Designing a minibinder against a DUF4440 protein

A leucine on one of the target's strands, with an arginine and a glutamate nearby, marked the site for this work. The target was a DUF4440 domain-containing protein from Micromonosporaceae, and the binder was a 65-residue minibinder. Every structure and binding outcome here came from computation, and nothing was measured.

The target sequence: MTSAAADGLLSEVSALQAAYCRGVDDRDPDLLRAIVADDVEVVGADGVLRTGAEEFVGLFARYWTSAASPVLHLVSNVEVLGDGDPLAVQALFHSVSRTADDQIVQTWGRYRDLVTRAGHGGLVFAAKRISVVHRR

The starting binder: MRRKPRPNADNLDLSDPEDRELAERFVAAADRGDRAGMRRAARELGYSMLMLFLAREEIREKLRR

Backbone model:
Amino acid sequence: MTSAAADGLLSEVSALQAAYCRGVDDRDPDLLRAIVADDVEVVGADGVLRTGAEEFVGLFARYWTSAASPVLHLVSNVEVLGDGDPLAVQALFHSVSRTADDQIVQTWGRYRDLVTRAGHGGLVFAAKRISVVHRR
Amino acid sequence: MRRKPRPNADNLDLSDPEDRELAERFVAAADRGDRAGMRRAARELGYSMLMLFLAREEIREKLRR
């Protein structure tokens, strides 16, 4: 892979991660459907494996009804591991929210993902594993 | 929905011939980009597709033994 191609791929992967954060924060199920493969695997913080775009979106629909709002997700340290299909991608995340009794809750964690090209040529998640490292 | 997958592939034991065959299928599917095949083989082994994909070189090494 050329250096310019690697820079372009990292930029696309970073945009995909940003779209995920925006979809979660803005409670946008249509955006979340658009950025995953039909057969996406998701393992959330509960460790349970779910498969399919509707299962993926459903995880966040449940999160939205139970989570304090508003929530803000930040993604950082995005790394593309390898150059094949699917691509392995890792990143760190930080989320900030406020409980109903006005307390700040923060979560730090990791995304470990597989990313692939959809039929239309854009990147989508083929798998996402969300792990919590710290919560306060 | 299946039960929780194993947390990592460090415990993958290929002494069972059925597990060895599933591991061979997983690697072949990964080599050709076949996500459905990877997912099926991983699930039968008790792992997510992601976990085995990240460990695929270690799996190839175990299959050479």
């Amino acid at each position: 892979m050329t250096s310019a191609a690697a820079d372009g791929l990292l930029s696309e992967v970073s945009a995909l991660q940003a779209a995920y954060c925006r979809g979660v924060d803005d409670r946008d199920p249509d955006l979340l459907r658009a950025i995953v493969a039909d057969d996406v695997e998701v393992v959330g913080a509960d460790g349970v494996l779910r498969t399919g775009a509707e299962e993926f979106v459903g995880l966040f629909a449940r999160y939205w009804t139970s989570a304090a709002s508003p929530v803000l997700h930040l993604v950082s340290n995005v790394e593309v591991l390898g150059d094949g299909d699917p691509l392995a991608v890792q990143a760190l995340f930080h989320s900030v929210s406020r409980t109903a009794d006005d307390q700040i809750v923060q979560t730090w964690g990791r995304y470990r993902d597989l990313v692939t090209r959809a039929g239309h040529g854009g990147l989508v998640f083929a798998a996402k594993r969300i792990s919590v490292v710290h919560r306060r | 929905m299946r039960r929780k997958p194993r947390p990592n592939a460090d415990n993958l034991d290929l002494s069972d011939p059925e597990d060895r065959e599933l591991a061979e299928r997983f690697v072949a599917a990964a080599d050709r980009g076949d996500r459905a095949g990877m997912r099926r083989a991983a699930r039968e082994l008790g792992y997510s597709m992601l976990m085995l994909f990240l460990a695929r070189e270690e799996i190839r090494e175990k299959l050479r033994r």

That leucine was the target's Leu114, and the binder's third helix met it with Met49, Leu50 and Phe53. In the second helix, Arg35 and Arg39 formed salt bridges with the target's Asp39, and Arg43 formed one with its Glu41. The binder's N-terminal tail lay along target residues Asp46 to Leu49. Each round mutated the best binder so far, which we'll call the parent.

Round 1. After L54V, in the third helix, predicted binding was far worse than the parent's. Leu54 had only grazed the target's Ala88 and Arg112, and the variant could not be placed reliably. Such faint contacts explained little, though valine is shorter and less suited to helices. The parent stayed.

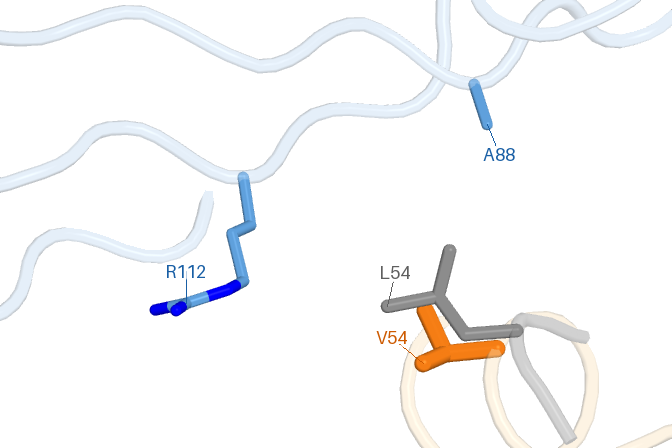
L54V near target Ala88 and Arg112, with the old side chain gray, the new one orange and target residues blue. Here and below, any dashes link polar atoms that lie close in one sampled model; a bond that most other predictions lack is treated as absent in the text.

Round 2. Carrying R43E and S48R, the binder formed a far weaker predicted interaction, with no dependable pose. Arg43 had paired with the target's Glu41, hydrogen-bonded to Thr51 and leaned on Leu49, which the binder's loop residue Ser48 also touched. Charge repulsion from Glu41 or crowding at position 48 could each have been responsible. Neither mutation was kept.

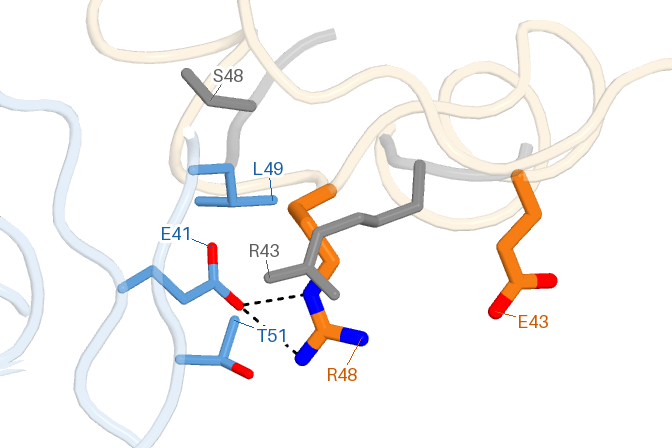
R43E and S48R with target Glu41, Leu49 and Thr51.

Round 3. The takeaway for S48A with L50S was that predicted binding improved. Ala48 still rested on the target's Leu49. Leu50 had lain against the target's Leu114, Ala127 and Arg129; serine kept Leu114, hydrogen-bonded to Glu41 and Arg129, and added a backbone bond to Glu41. The binder's Leu54 also reached Leu114. A hydroxyl plausibly suited those charged neighbours, though the mutations were not tested separately. This became the parent.

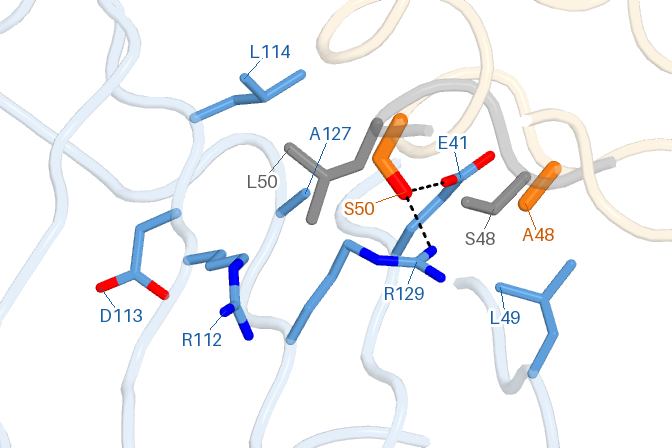
S48A and L50S with target Glu41, Leu49, Leu114 and Arg129.

Round 4. The A48H and M49H substitutions sharply reduced predicted affinity, leaving the pose uncertain. Ala48 had touched the target's Leu49, while Met49 had nestled against Glu41 and Leu114, its backbone bonding to Glu41. Rigid, polar rings may have fitted poorly at either position. Both were dropped.

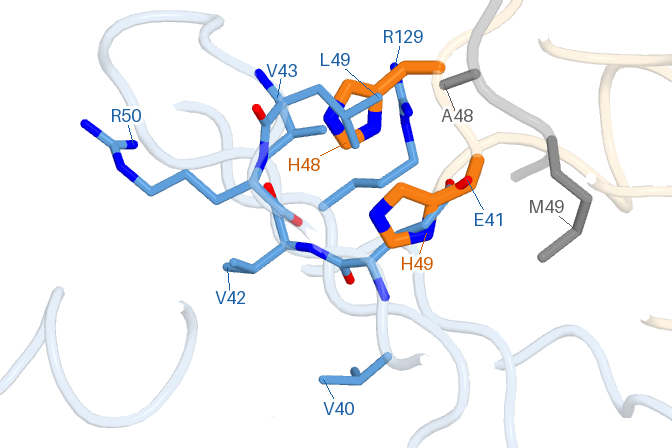
A48H and M49H laid onto the parent's pose, near target Glu41, Val43 and Leu49.

Round 5. With A30F and A48L, the binder was predicted to hold the target much less firmly, and no reliable complex emerged. Ala30, in the first helix, had only brushed the target's Asp85, and Ala48 had sat against its Leu49. Larger residues at position 48 had now accompanied three setbacks, suggesting limited room, but always alongside another mutation. The parent was retained.

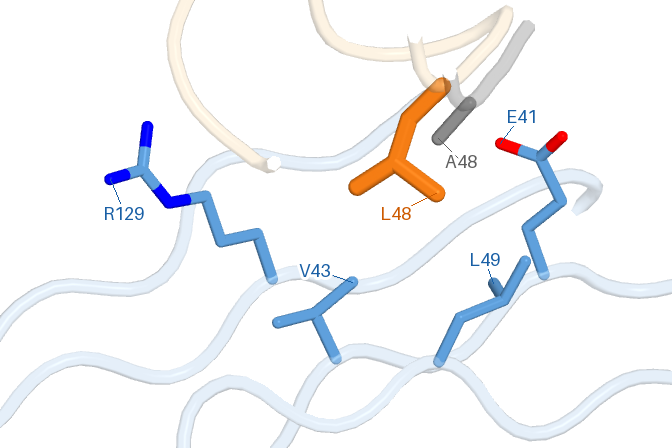
A48L with target Glu41, Val43, Leu49 and Arg129.

Round 6. The M49P variant was predicted to bind far less tightly than the parent, and could not be positioned with confidence. Proline lacks the amide hydrogen that probably supplied Met49's backbone bond to the target's Glu41, and also lacks methionine's reach toward Leu114. Methionine stayed.

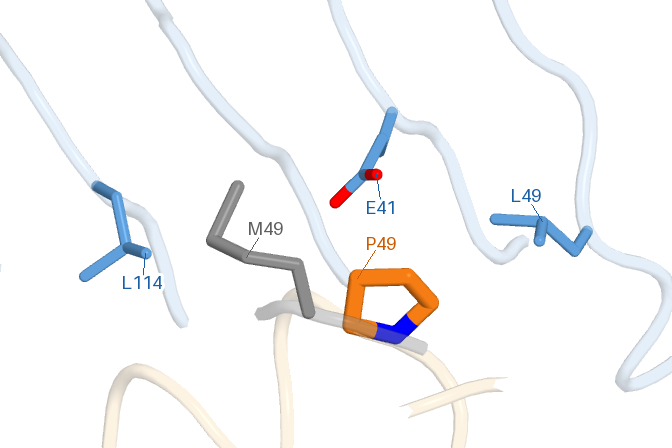
M49P with target Glu41, Leu49 and Leu114.

Round 7. After R6N and M51Q, predicted binding was better than the parent's. Neither arginine nor asparagine at tail position 6 made a lasting target contact. In the third helix, Gln51 lay against the target's Arg129, as Met51 had. A polar amide might have suited that charged neighbour, but the contacts did not explain the gain. Both mutations went forward.

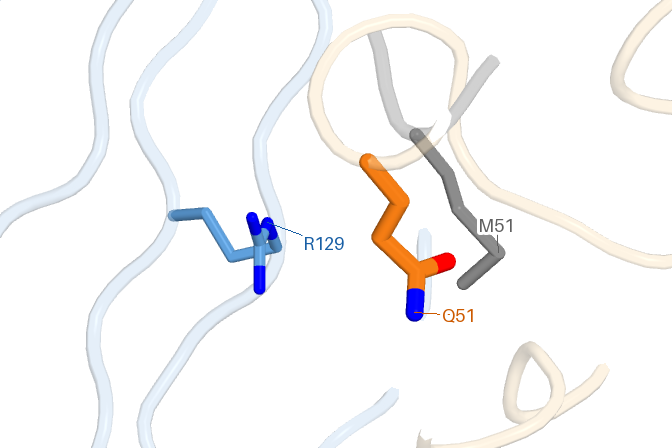
M51Q beside target Arg129.

Round 8. Carrying L54F, the binder formed a stronger predicted interaction. Leucine had rested only on the target's Arg112, whereas phenylalanine spread across Leu81, Ala88, Arg112, Asp113 and Leu114. The ring apparently covered a partly hydrophobic patch that leucine had left open, outweighing the loss of the backbone bond from the binder's Ser50 to Glu41. Phe54 joined the parent.

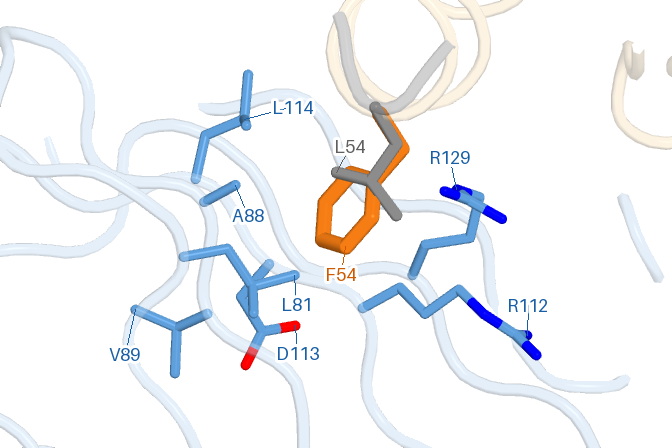
L54F with target Leu81, Ala88, Arg112, Asp113 and Leu114.

Round 9. For F53P, the takeaway was that predicted binding deteriorated badly. Phe53 had covered the target's Pro86, Ala88 and Leu114, and the variant had no trustworthy pose. Proline removed that aromatic surface and probably distorted the third helix as well. It was discarded.

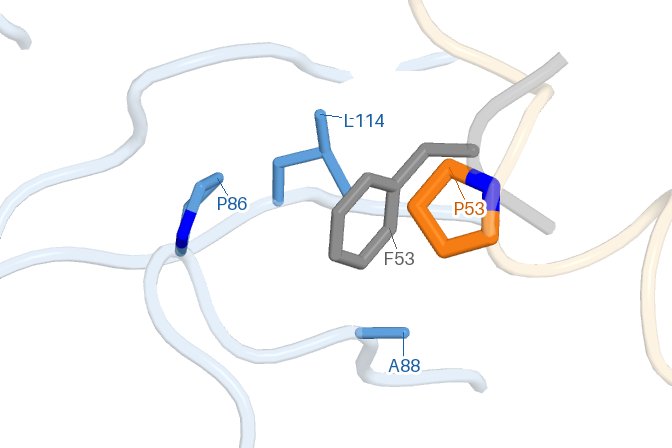
F53P with target Pro86, Ala88 and Leu114.

Round 10. Together, G33K and F53Y were roughly neutral for predicted affinity. Lys33, in a loop, lay against the target's Asp85, which glycine had scarcely reached. Tyr53 kept phenylalanine's contacts and added a hydrogen bond to the backbone of the target's Pro86, while the binder's Ser50 regained its backbone bond to Glu41. Either aromatic ring seemed acceptable, but the extra bonds brought no clear benefit, so the parent stood.

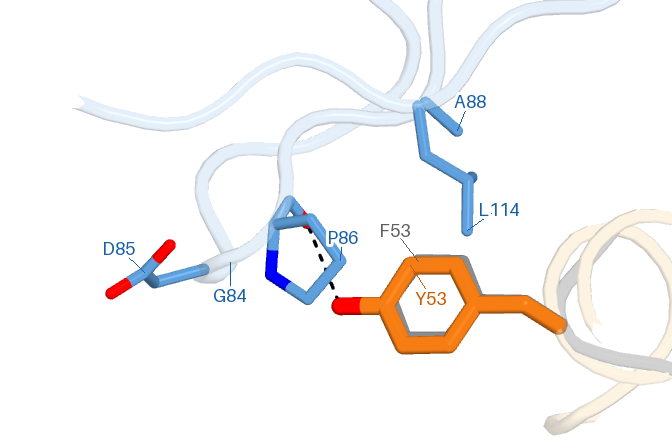
F53Y with target Asp85, Pro86, Ala88 and Leu114.

Round 11. With M38H and S50A, the modelled binder held the target far less firmly, and its placement became unreliable. Met38, in the second helix, had rested on the target's Pro86, and Ser50 had touched Leu114 and hydrogen-bonded to Arg129. Losing either the greasy contact or the hydroxyl could have mattered. Neither mutation survived.

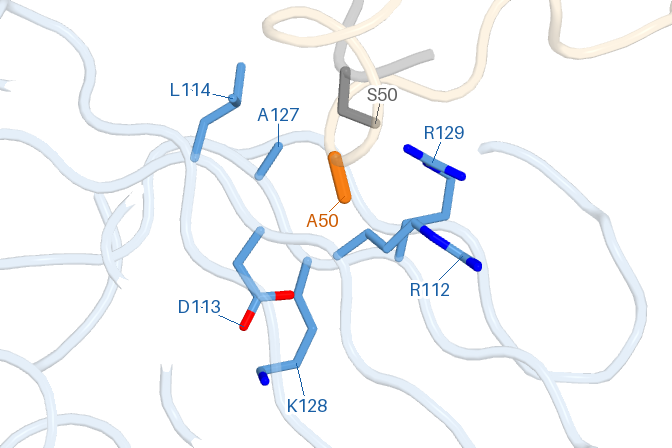
S50A laid onto the parent's pose, near target Leu114, Ala127 and Arg129.

Round 12. The G33K variant was predicted to bind about as tightly as the parent. Lysine again met the target's Asp85, and the Ser50 backbone bond to Glu41 returned. Despite the opposite charges, no salt bridge appeared, perhaps because this edge was exposed to water. Glycine remained.

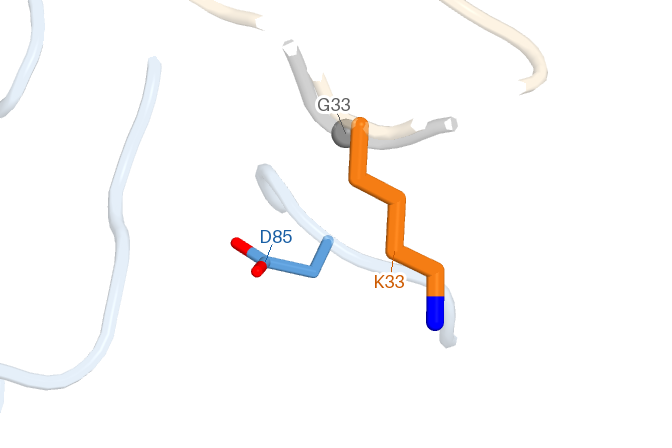
G33K beside target Asp85.

Round 13. After R3T, predicted binding was better than the parent's. Arg3 had only skimmed the target's Gly47. Threonine bonded to that glycine's backbone through both its own backbone and its side chain, and the binder's Met1 gained a backbone-to-backbone bond with the target's Leu49. Threonine favors extended chains, so it probably helped the tail pair with the target's strand. This became the parent.

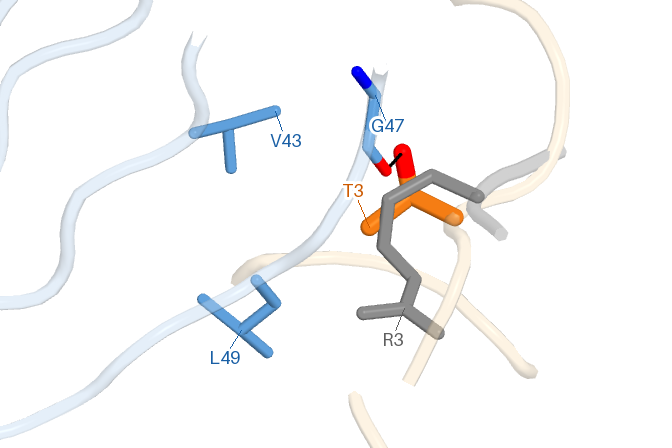
R3T with target Val43, Gly47 and Leu49.

Round 14. Carrying F54L, the binder formed a weaker predicted interaction. Leucine kept the target's Arg112 but gave up Leu81, Ala88, Asp113 and Leu114, and the binder's Arg39 lost contact with Glu41. Ser50's backbone bond came back without making up the difference. This reversal supported the inference from round 8, and Phe54 stayed.

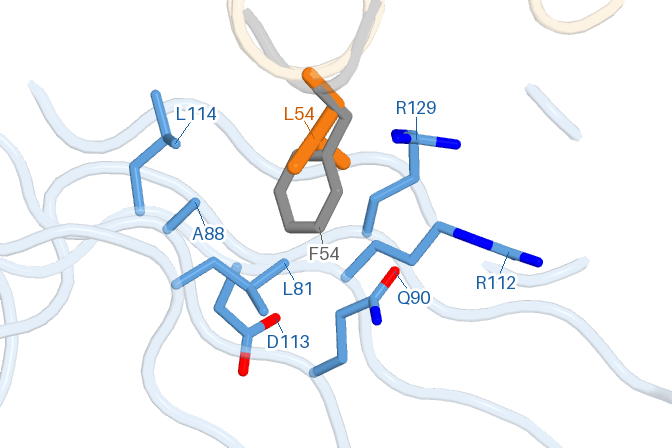
F54L with target Leu81, Ala88, Arg112 and Leu114.

Round 15. The takeaway for Q51A with F54L was a steep fall in predicted binding. Leu54 again held only the target's Arg112, and Ala51 hardly reached Arg129. The binder's tail also shifted: Met1 left the target's Leu49 and Arg2 lost its bond to Asp46, while Lys4 met Gly47 and Pro7 bonded to Arg129. Ser50's backbone bond reappeared too. Since F54L alone had cost less, Gln51 appeared to contribute, at least alongside Leu54. The parent was kept.

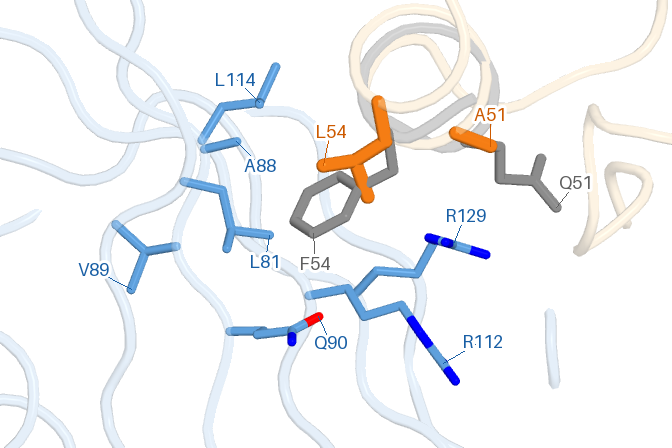
Q51A and F54L with target Leu81, Ala88, Arg112, Leu114 and Arg129.

Round 16. The F53P substitution, now on the Thr3 parent, greatly reduced predicted affinity. Again no credible pose replaced the one in which Phe53 covered the target's Pro86, Ala88 and Leu114. The better-anchored tail apparently could not compensate, and Phe53 was retained.

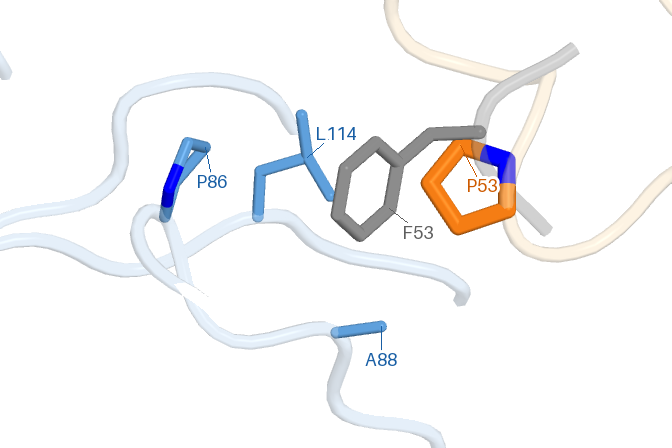
F53P with target Pro86, Ala88 and Leu114.

The best design was the parent from round 13, carrying R3T, R6N, S48A, L50S, M51Q and L54F. Its predicted binding was far better than the starting binder's, and its interface was modelled with confidence. In that model, Asn6 also hydrogen-bonded to the target's Arg129.

The final binder: MRTKPNPNADNLDLSDPEDRELAERFVAAADRGDRAGMRRAARELGYAMSQLFFAREEIREKLRR

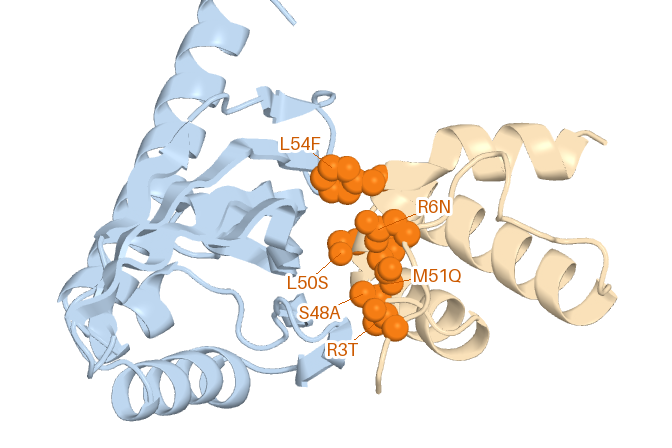
The final complex, with the target pale blue, the binder pale orange and side chains that differ from the start as orange spheres.

So what did this target want? The predictions favored hydrophobic cover around its Leu114: Met49, an aromatic ring at binder position 53 over Pro86 and Ala88, and Phe54 reaching toward Leu81. Beside the target's Arg129 they favored the polar Ser50 and Gln51, although both arrived in paired mutations. Along its Gly47 to Leu49 strand, they favored backbone pairing supported by Thr3. The binder's Arg35, Arg39 and Arg43 supplied salt bridges to Asp39 and Glu41, and Met38 covered Pro86, though none was tested alone.

The predictions argued against proline at binder positions 49 or 53 and against smaller aliphatic residues at 54. More tentatively, they disfavored bulk at 48, an acid at 43 and alanine at 50 or 51. Extra contact with the target's Asp85 brought no predicted gain.